Side-chain preferences of a nanobody modelled against bacterial acylphosphatase

An asparagine near the end of a helix lies in the middle of the site considered here on bacterial acylphosphatase, a small enzyme that hydrolyses acyl phosphates. Lysines flank it, a loop follows, and aliphatic side chains line the seam between the helix and the neighbouring strands. The binder is a 115-residue nanobody. All structures and changes in binding described here are computed, not measured.

Target sequence: MEIVRKHIRFTGMVQGVGFRYKSSYVARSLGITGWVRNNADDSVEMEAQGTEEQIYRLLKMLNKDSYIRIDKIETDKLPVENAERSFRIIGY

Starting nanobody sequence: QLQLVESGGGLVQAGGSMRLSCAASRNIADLGLGWHRQAPGKQRELVAKIIDETINYADSVKGRFTISRDNTKNTVYLQMNSLKVEDTAVYYCAALDFYTIEAYWGQGTQVTVSS

Modelled complex:
């Protein structure tokens, strides 16, 4: 199974709805490493590293939440970070 | 790419029923699907969404609206019963593709509920 790293930006009702905490919880349970943060423009930004299937499951679980509403998603592929071992809520 | 085309909107009397359809240009089985609405001068709001067996409704429509899908027809439905004047809005079909990590929106269909 190939490990990939993706940068993902979410727009919609994504702040103040537990998005970062649910992301961290689900990512850790799936074995995804990376980070998530709120941006000043009300978007949420994430870097997620795992298999394509793991990242798919993370995004699906986030959208199953009754309070999260994802209106727009932007993504880019990134180089893998081989030493990364955690998923963290970061930034300001 | 994914195209979404809503149909079934129109004028209906309060207390009536209406069914909206959303035809997708490809298979919808693995997509997150939903209906949103926007009344004049208001922000767009989620009405209903369906992902696998998980369904969520806005509180304002619970018990009156039902989201469903037919994967063999690549179609998502919104059955709207006990319609109220407050339900008047443009209704949009939306999809999330969790593999390509993209969101798609239809152009909307007008629903007008008259008293």
């Amino acid at each position: 199974m190939e490990i990939v790293r993706k940068h993902i930006r979410f727009t919609g009702m994504v702040q103040g709805v537990g998005f970062r905490y649910k992301s961290s919880y689900v990512a850790r349970s799936l074995g995804i490493t990376g980070w998530v943060r709120n941006n000043a423009d009300d978007s949420v930004e994430m870097e997620a590293q795992g298999t394509e299937e793991q990242i798919y499951r993370l995004l699906k679980m986030l959208n199953k939440d009754s309070y999260i509403r994802i209106d727009k998603i932007e993504t880019d592929k990134l180089p893998v970070e081989n030493a990364e071992r955690s998923f963290r809520i970061i930034g300001y | 790419q994914l195209q979404l085309v809503e149909s079934g909107g129109g004028l209906v009397q309060a207390g009536g029923s209406m069914r909206l359809s959303c035809a997708a240009s490809r298979n919808i089985a693995d997509l997150g699907l939903g209906w949103h609405r926007q009344a004049p001068g208001k922000q767009r709001e989620l009405v209903a969404k369906i992902i696998d067996e998980t369904i969520n409704y806005a509180d304002s429509v619970k018990g009156r609206f039902t989201i469903s899908r037919d994967n063999t027809k690549n179609t998502v439905y919104l059955q709207m019963n006990s319609l109220k004047v407050e339900d008047t809005a443009v209704y949009y079909c939306a999809a999330l593709d969790f593999y390509t990590i993209e969101a798609y929106w239809g152009q909307g269909t007008q629903v007008t509920v008259s008293s």

Residues are numbered sequentially along each chain, without an antibody numbering scheme. In the starting model, CDR2 meets the end of the target helix: binder Lys49 hydrogen-bonds to the backbone of target Asn63, Asp65 and Ile68, and binder Asp52 pairs with target Lys60 and Lys64. CDR3 lays Leu96, Phe98 and Ile101 along the seam, while framework residues reach target Arg69 and Asp71. Each variant is made from, and compared with, the best design so far, called the template.

The substitution L96N, in CDR3, is predicted to be damaging. Leucine rests against target Asn63, Ile70 and Ile73, whereas asparagine offers only a hydrogen bond to Asn63. That bond probably does not repay the loss of nonpolar contact with the isoleucines, and the starting design remains the template.

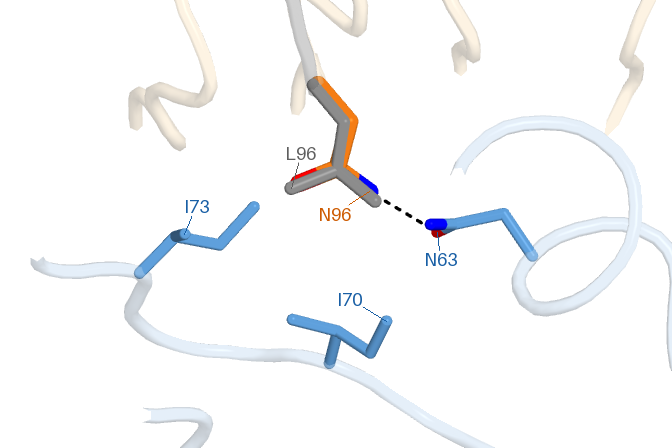
L96N beside target Asn63, Ile70 and Ile73, with the old side chain in gray, the new one in orange and target residues in blue. The close-ups each come from a single predicted structure, whose polar contacts are dashed; a bond that most other predictions lack is treated as absent in the text.

I51E/F98I/A103Q produces a large predicted loss. In the template, binder Ile51 and Phe98 together cover the target helix from Tyr56 to Lys64, and Ala103 only grazes the adjacent strand. The variant cannot be placed reliably on the target, so its contacts are unknown and no single substitution can be blamed.

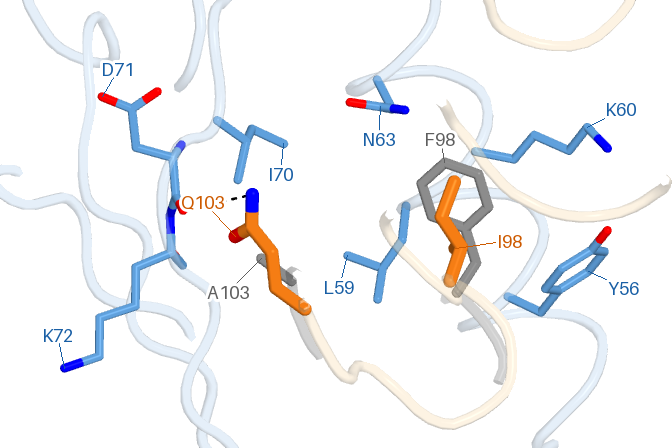
F98I and A103Q, with target residues including Tyr56, Leu59, Asn63 and Lys72.

Y99R is predicted to be advantageous. The CDR3 tyrosine hydrogen-bonds to target Glu53 and lies against target Tyr56. Arginine preserves the contact with that ring and turns the hydrogen bond into a salt bridge, suggesting that a positive charge suits this acidic spot on the helix. Arg99 enters the template.

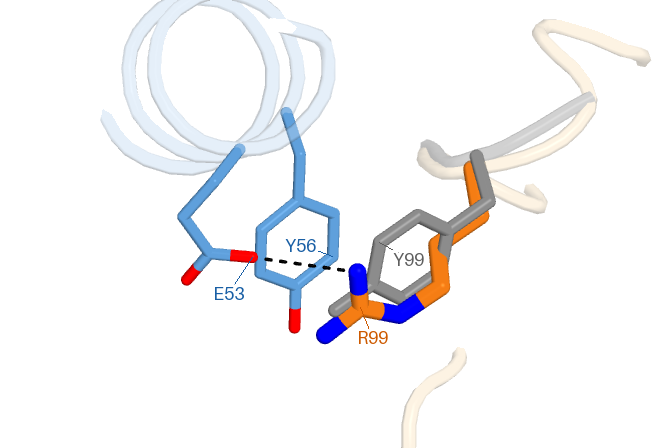
Y99R next to Glu53 and Tyr56 of the target.

With N56Y, the nanobody is a poorer predicted binder. Its Asn56, in CDR2, sits against Ser66 of the target loop. Tyrosine gives up that contact and hydrogen-bonds to target Arg69 instead, perhaps because the ring is too large to settle where the short amide does.

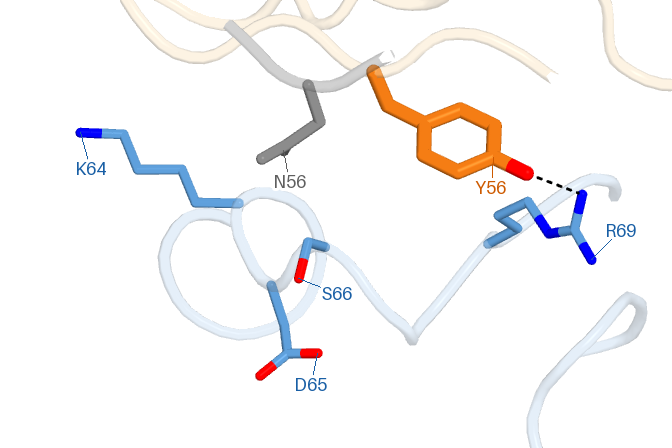
N56Y alongside target Lys64, Asp65, Ser66 and Arg69.

G32A/N56Q is predicted to be severely damaging. Position 32, in CDR1, makes only marginal contact with target Asn63 as either residue. Gln56 stays on target Ser66 and adds a hydrogen bond to the backbone of Lys64, but binder Asp52 and Thr54 cease to pack against that lysine. The longer amide may disturb CDR2, although its effect cannot be separated from that of the alanine.

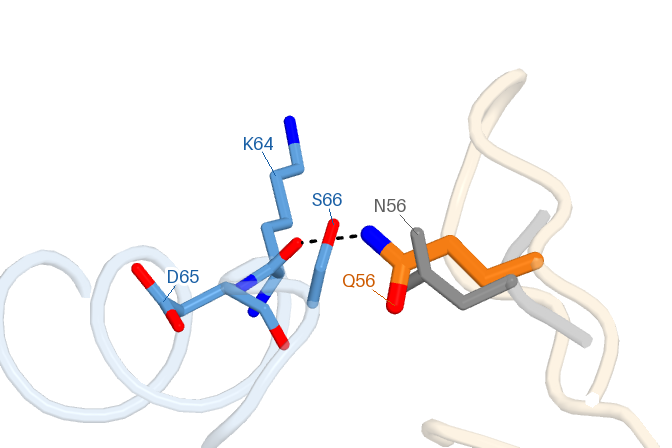
N56Q with target Lys64, Asp65 and Ser66.

I51Q/I101L brings a predicted gain. Like the isoleucine before it, Gln51 lies against target Lys60 and Lys64, and it adds hydrogen bonds to Asn63 and the Lys60 backbone. Leu101 keeps target Ile8, Leu59 and Thr75 but leaves Lys6 and Ile73. Binder Asp52 and Leu96 also lose packing, on target Lys64 and Ile73 respectively. The new hydrogen bonds are a plausible source of the gain, but neither substitution is tested alone. Both are carried forward.

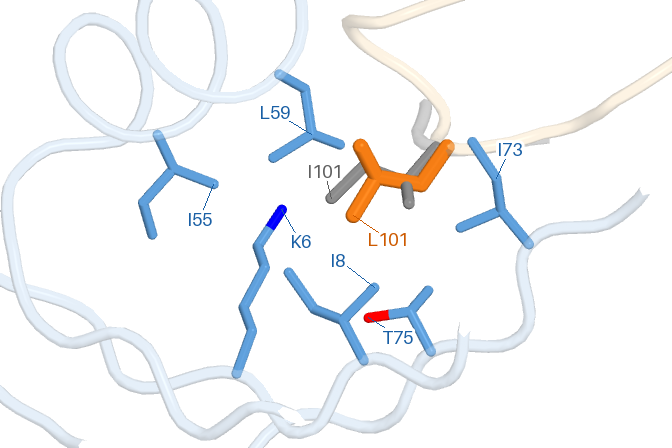
I101L among target Lys6, Ile8, Leu59, Ile73 and Thr75.

The variant I55P/T100A/A103S is a better predicted binder and becomes the template. Binder position 55 has no persistent target contact before or after, and position 100 only skims target Thr75. Ser103 settles against target Lys72, which alanine scarcely reaches. Elsewhere, binder Asp52 gains packing on target Lys60 and Lys64, Gln51 trades its bond to the Lys60 backbone for packing on Asn63, and Leu101 leaves target Leu59. Proline may help indirectly by stiffening CDR2, but the gain belongs to the set.

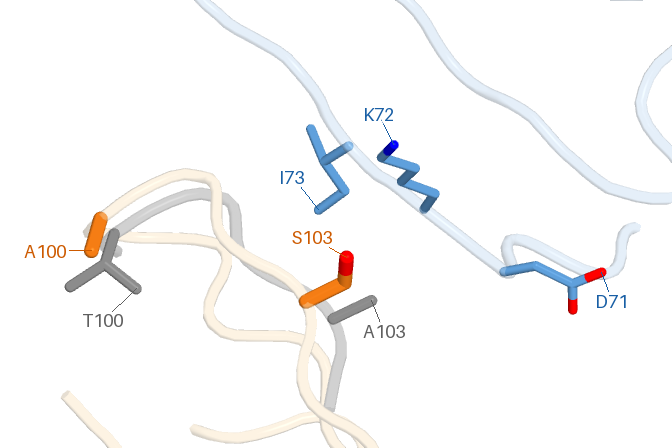
A103S and T100A, shown with target Asp71, Lys72 and Ile73.

A large predicted loss follows from L96I/R99Y. Ile96 retains target Ile70 but not Ile73, and Tyr99 reduces the salt bridge with target Glu53 to a hydrogen bond. The changes spread: binder His36 leaves target Arg69, Phe98 leaves target Lys60, and Trp105 loses its bond to the target backbone at Asp71. Removing the arginine probably explains part of the loss, and a side chain branched close to the backbone at 96 may add to it.

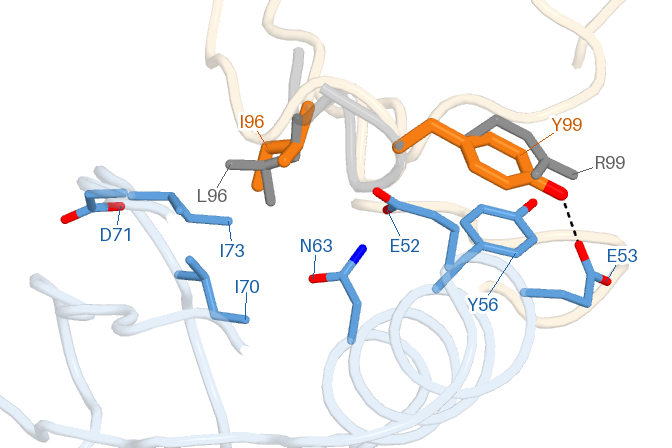
R99Y and L96I with target Glu53, Tyr56, Ile70 and Ile73.

L101Q is predicted to be damaging. Leucine contacts target Lys6, Ile8, Ile73 and Thr75. Glutamine hydrogen-bonds to Lys6 and touches Leu59 and Thr75, but abandons both isoleucines, and binder Asp52 and Thr54 lose packing on the helix lysines. This patch of the target's sheet appears to prefer a nonpolar partner.

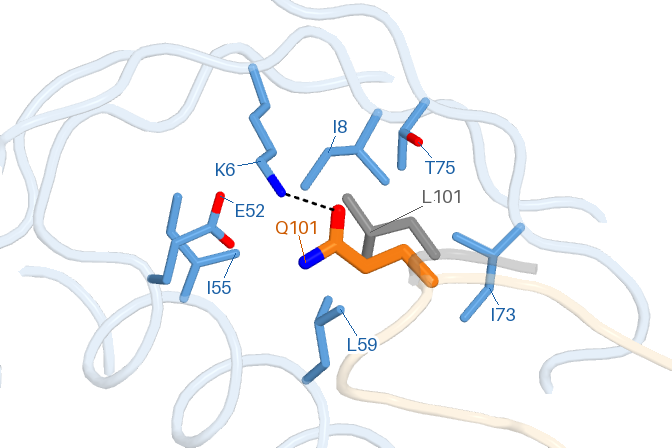
L101Q amid target Lys6, Ile8, Leu59, Ile73 and Thr75.

D30I/L96Y/E102I makes a much poorer predicted binder. The backbone hydrogen bond from CDR1 position 30 to target Tyr56 disappears, as does the faint contact of position 102 with target Ile73. Tyr96 lies on target Ile70 and Asp71 instead of Ile70 and Ile73, and binder Trp105 again loses its bond to Asp71. Crowding by the tyrosine is one possible cause among these changes.

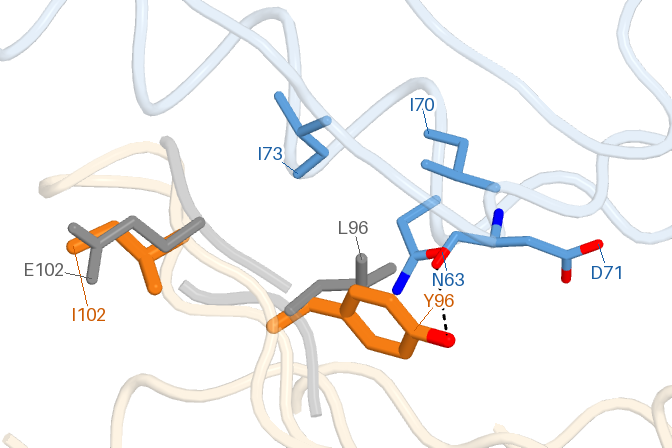
L96Y and E102I with target Asn63, Ile70, Asp71 and Ile73.

Q51E is predicted to be tolerated, with essentially no change in binding. Glutamate reproduces the contacts of glutamine with target Lys60, Asn63 and Lys64, including the hydrogen bond to Asn63, although binder Asp52 loses its packing on Lys60. The added charge forms no salt bridge, which may be why it brings no benefit. The template keeps Gln51.

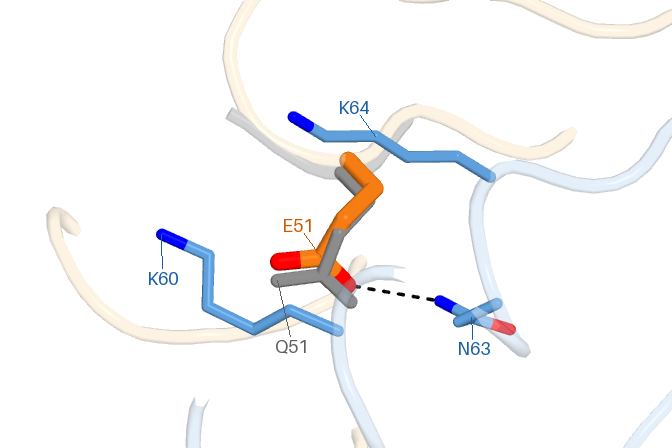
Q51E facing target Lys60, Asn63 and Lys64.

D52Y, by itself, causes a large predicted loss. Aspartate forms salt bridges with target Lys60 and Lys64, whereas tyrosine finds no lasting contact with the target. Binder Gln51, Thr54 and Phe98 also shed some packing. The carboxylate therefore seems to anchor CDR2 on the positively charged end of the helix.

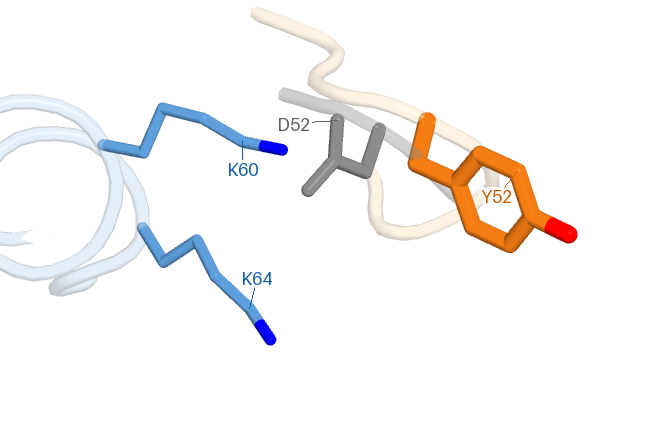
D52Y with Lys60 and Lys64 of the target.

D52N/T54D is predicted to be damaging. Asn52 replaces the salt bridges with a hydrogen bond to target Lys60, and Asp54 hardly reaches target Lys64, against which threonine rests. Moving the negative charge along the loop thus fails to restore the pairing. The remaining hydrogen bond may explain why the loss is smaller than with Tyr52.

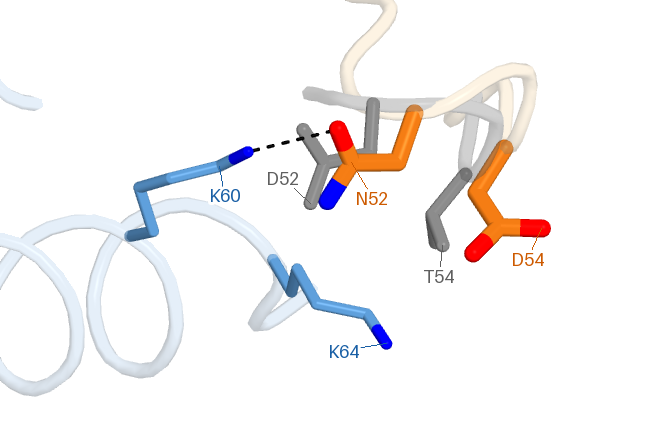
D52N and T54D near target Lys60 and Lys64.

For G32S/L101P/S103T, the predicted loss is large. Ser32 gains a hydrogen bond to target Asn63, and Thr103 extends its contact from target Lys72 to Asp71 and Ile73. Pro101, however, gives up target Lys6 and Ile8 while picking up Leu59, and binder Gln51 and Asp52 lose packing on the helix lysines. Proline may distort CDR3, or a side chain at 32 may be hard to accommodate, since the Ala32 variant also fares badly.

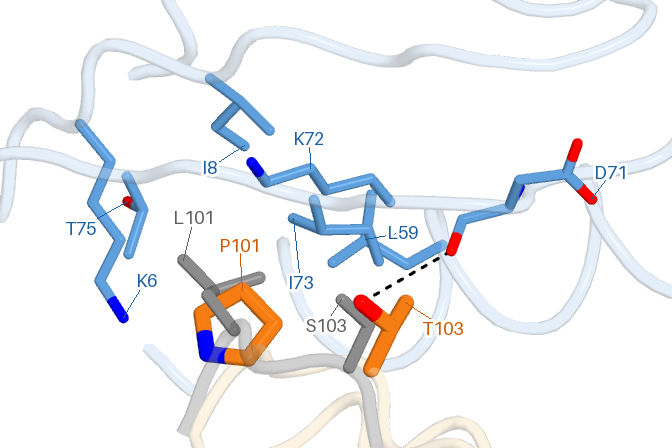
L101P and S103T with target residues including Lys6, Ile8, Lys72 and Thr75.

K49F/F98I/R99W is predicted to be strongly damaging, and the model finds no dependable arrangement of the complex. Phenylalanine cannot supply the hydrogen bonds that Lys49 donates to the target backbone, isoleucine lacks the ring that Phe98 lays across the seam, and tryptophan lacks the charge that pairs Arg99 with target Glu53. Any of these could contribute.

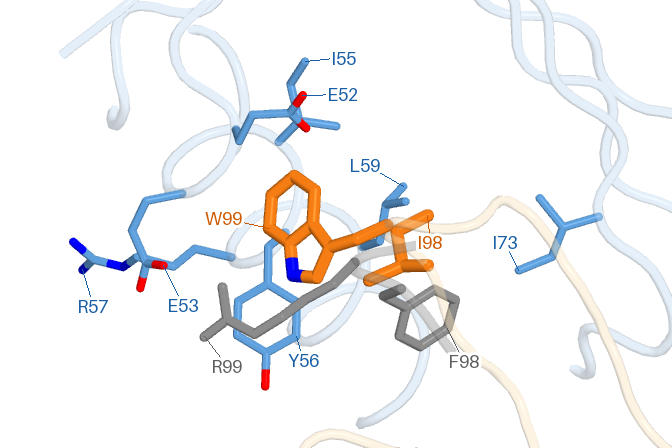
F98I and R99W laid onto the template's pose, with target Glu53, Tyr56, Leu59 and Ile73.

N56W yields a poorer predicted binder. Tryptophan stays against target Ser66, and its hydrogen bond goes to the backbone of that residue instead of Lys64. Binder Gln51, Thr54 and Leu96 lose packing on target Asn63, Lys64 and Ile73, respectively. Together with the tyrosine and glutamine variants, this suggests that extra bulk at binder position 56 fits poorly.

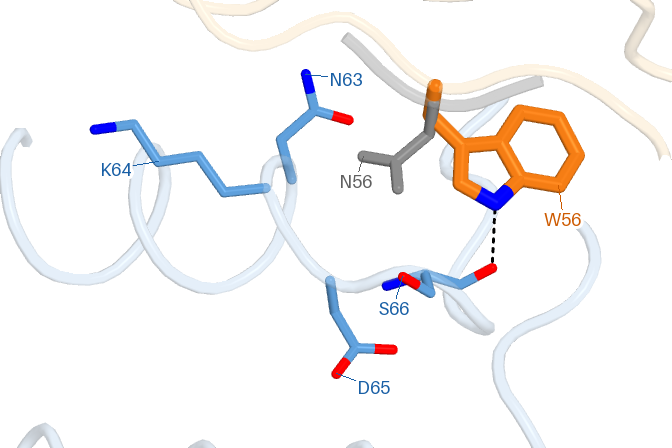
N56W beside target Asn63, Lys64, Asp65 and Ser66.

F98M/R99Y results in a predicted loss. Methionine keeps target Tyr56, Leu59, Asn63 and Ile73 but misses Lys60 and Ile70, and Tyr99 again offers target Glu53 a hydrogen bond in place of a salt bridge. Since tyrosine is the less favorable residue at 99 when compared alone, the cost of methionine itself is uncertain.

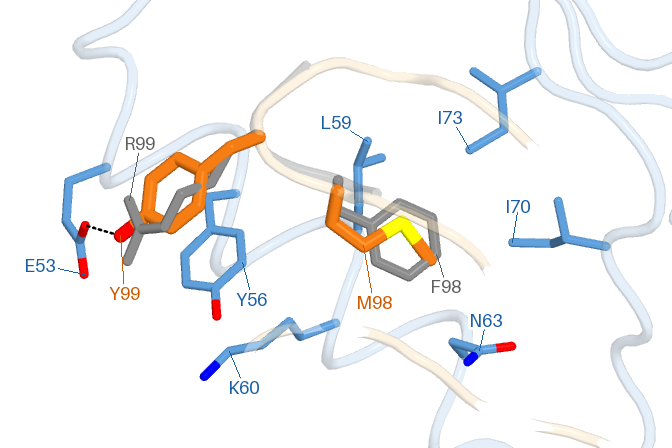
F98M and R99Y with target residues including Glu53, Tyr56, Lys60 and Ile70.

The F98I/L101V variant is a far poorer predicted binder. Ile98 holds target Tyr56, Leu59 and Lys60 but no longer reaches Asn63, Ile70 or Ile73. Val101 withdraws from target Lys6 and Ile8 to lie along Ile73, Glu74 and Thr75, and binder Trp105 parts from target Asp71. Both replacements are nonpolar, so size and shape appear to matter as well as hydrophobicity.

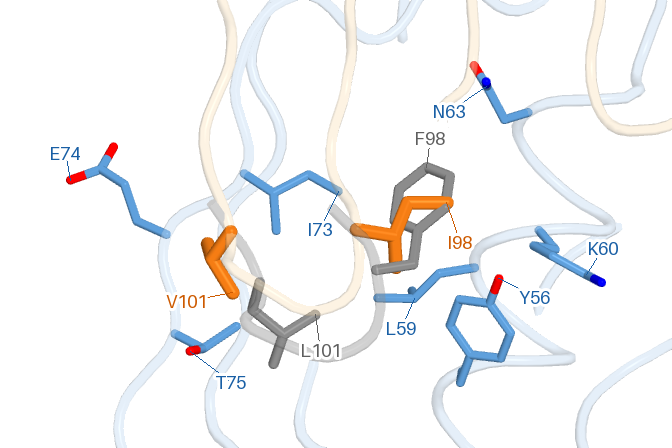
F98I and L101V with target residues including Tyr56, Leu59, Ile73 and Thr75.

L96G/F98Q/L101D is predicted to be highly damaging. The template residues cover the target's nonpolar seam, including Ile8, Leu59, Ile70 and Ile73, and the substitutions remove one side chain, make another polar and give the third a charge. No reliable complex emerges, so loss of hydrophobic burial is an inference from chemistry alone.

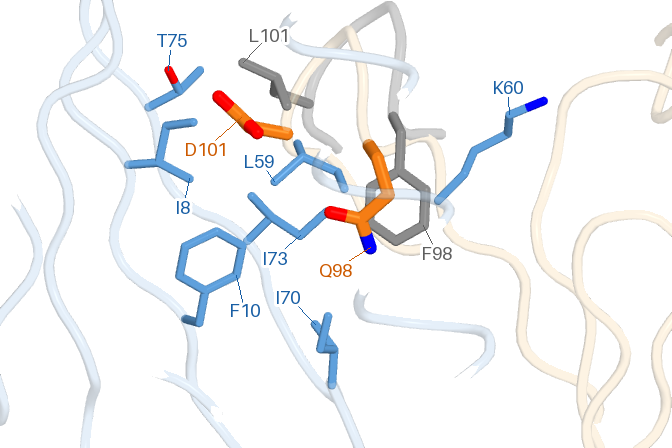
L101D and F98Q superimposed on the template's pose, with target Ile8, Leu59, Ile70 and Ile73.

The best design overall carries I51Q/I55P/Y99R/T100A/I101L/A103S. It is a far better predicted binder than the starting nanobody, and its interface is modelled with confidence.

Final nanobody sequence: QLQLVESGGGLVQAGGSMRLSCAASRNIADLGLGWHRQAPGKQRELVAKIQDETPNYADSVKGRFTISRDNTKNTVYLQMNSLKVEDTAVYYCAALDFRALESYWGQGTQVTVSS

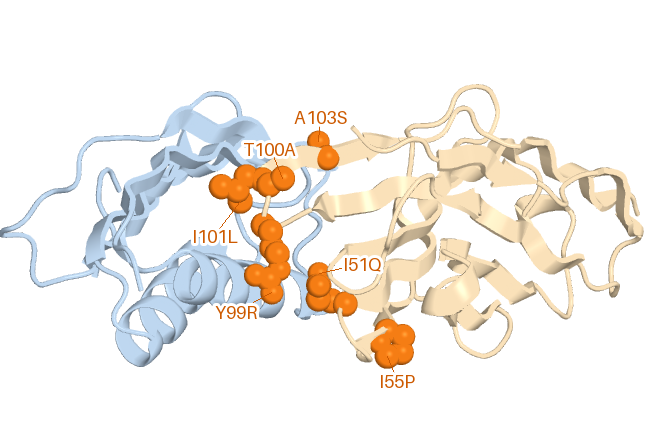
The final complex, with the target in pale blue, the binder in pale orange and side chains that differ from the start as orange spheres.

The predictions favor a binder that covers the target's nonpolar seam and matches the charges on either side. In CDR3, this means leucine at 96, phenylalanine at 98 spanning helix and strand, and leucine or a similarly sized aliphatic residue at 101, although the evidence for Phe98 comes only from combined substitutions. Single substitutions support an acid at binder position 52, facing target Lys60 and Lys64, and an arginine at 99, facing target Glu53.

Around this core, glutamine and glutamate serve about equally at binder position 51, each bonding to target Asn63, and the compact asparagine is preferred at 56. Pro55, Ala100 and Ser103 are favored as a group. Binder Lys49 and Trp105 hydrogen-bond to the target backbone and seem worth keeping, though neither is varied alone. The predictions argue against polar or shortened side chains over the seam, added bulk at binder positions 56 and 96, and removal of either charge pairing. In these models, a new hydrogen bond is a poor exchange when the residue making it gives up its hold on the target's isoleucines.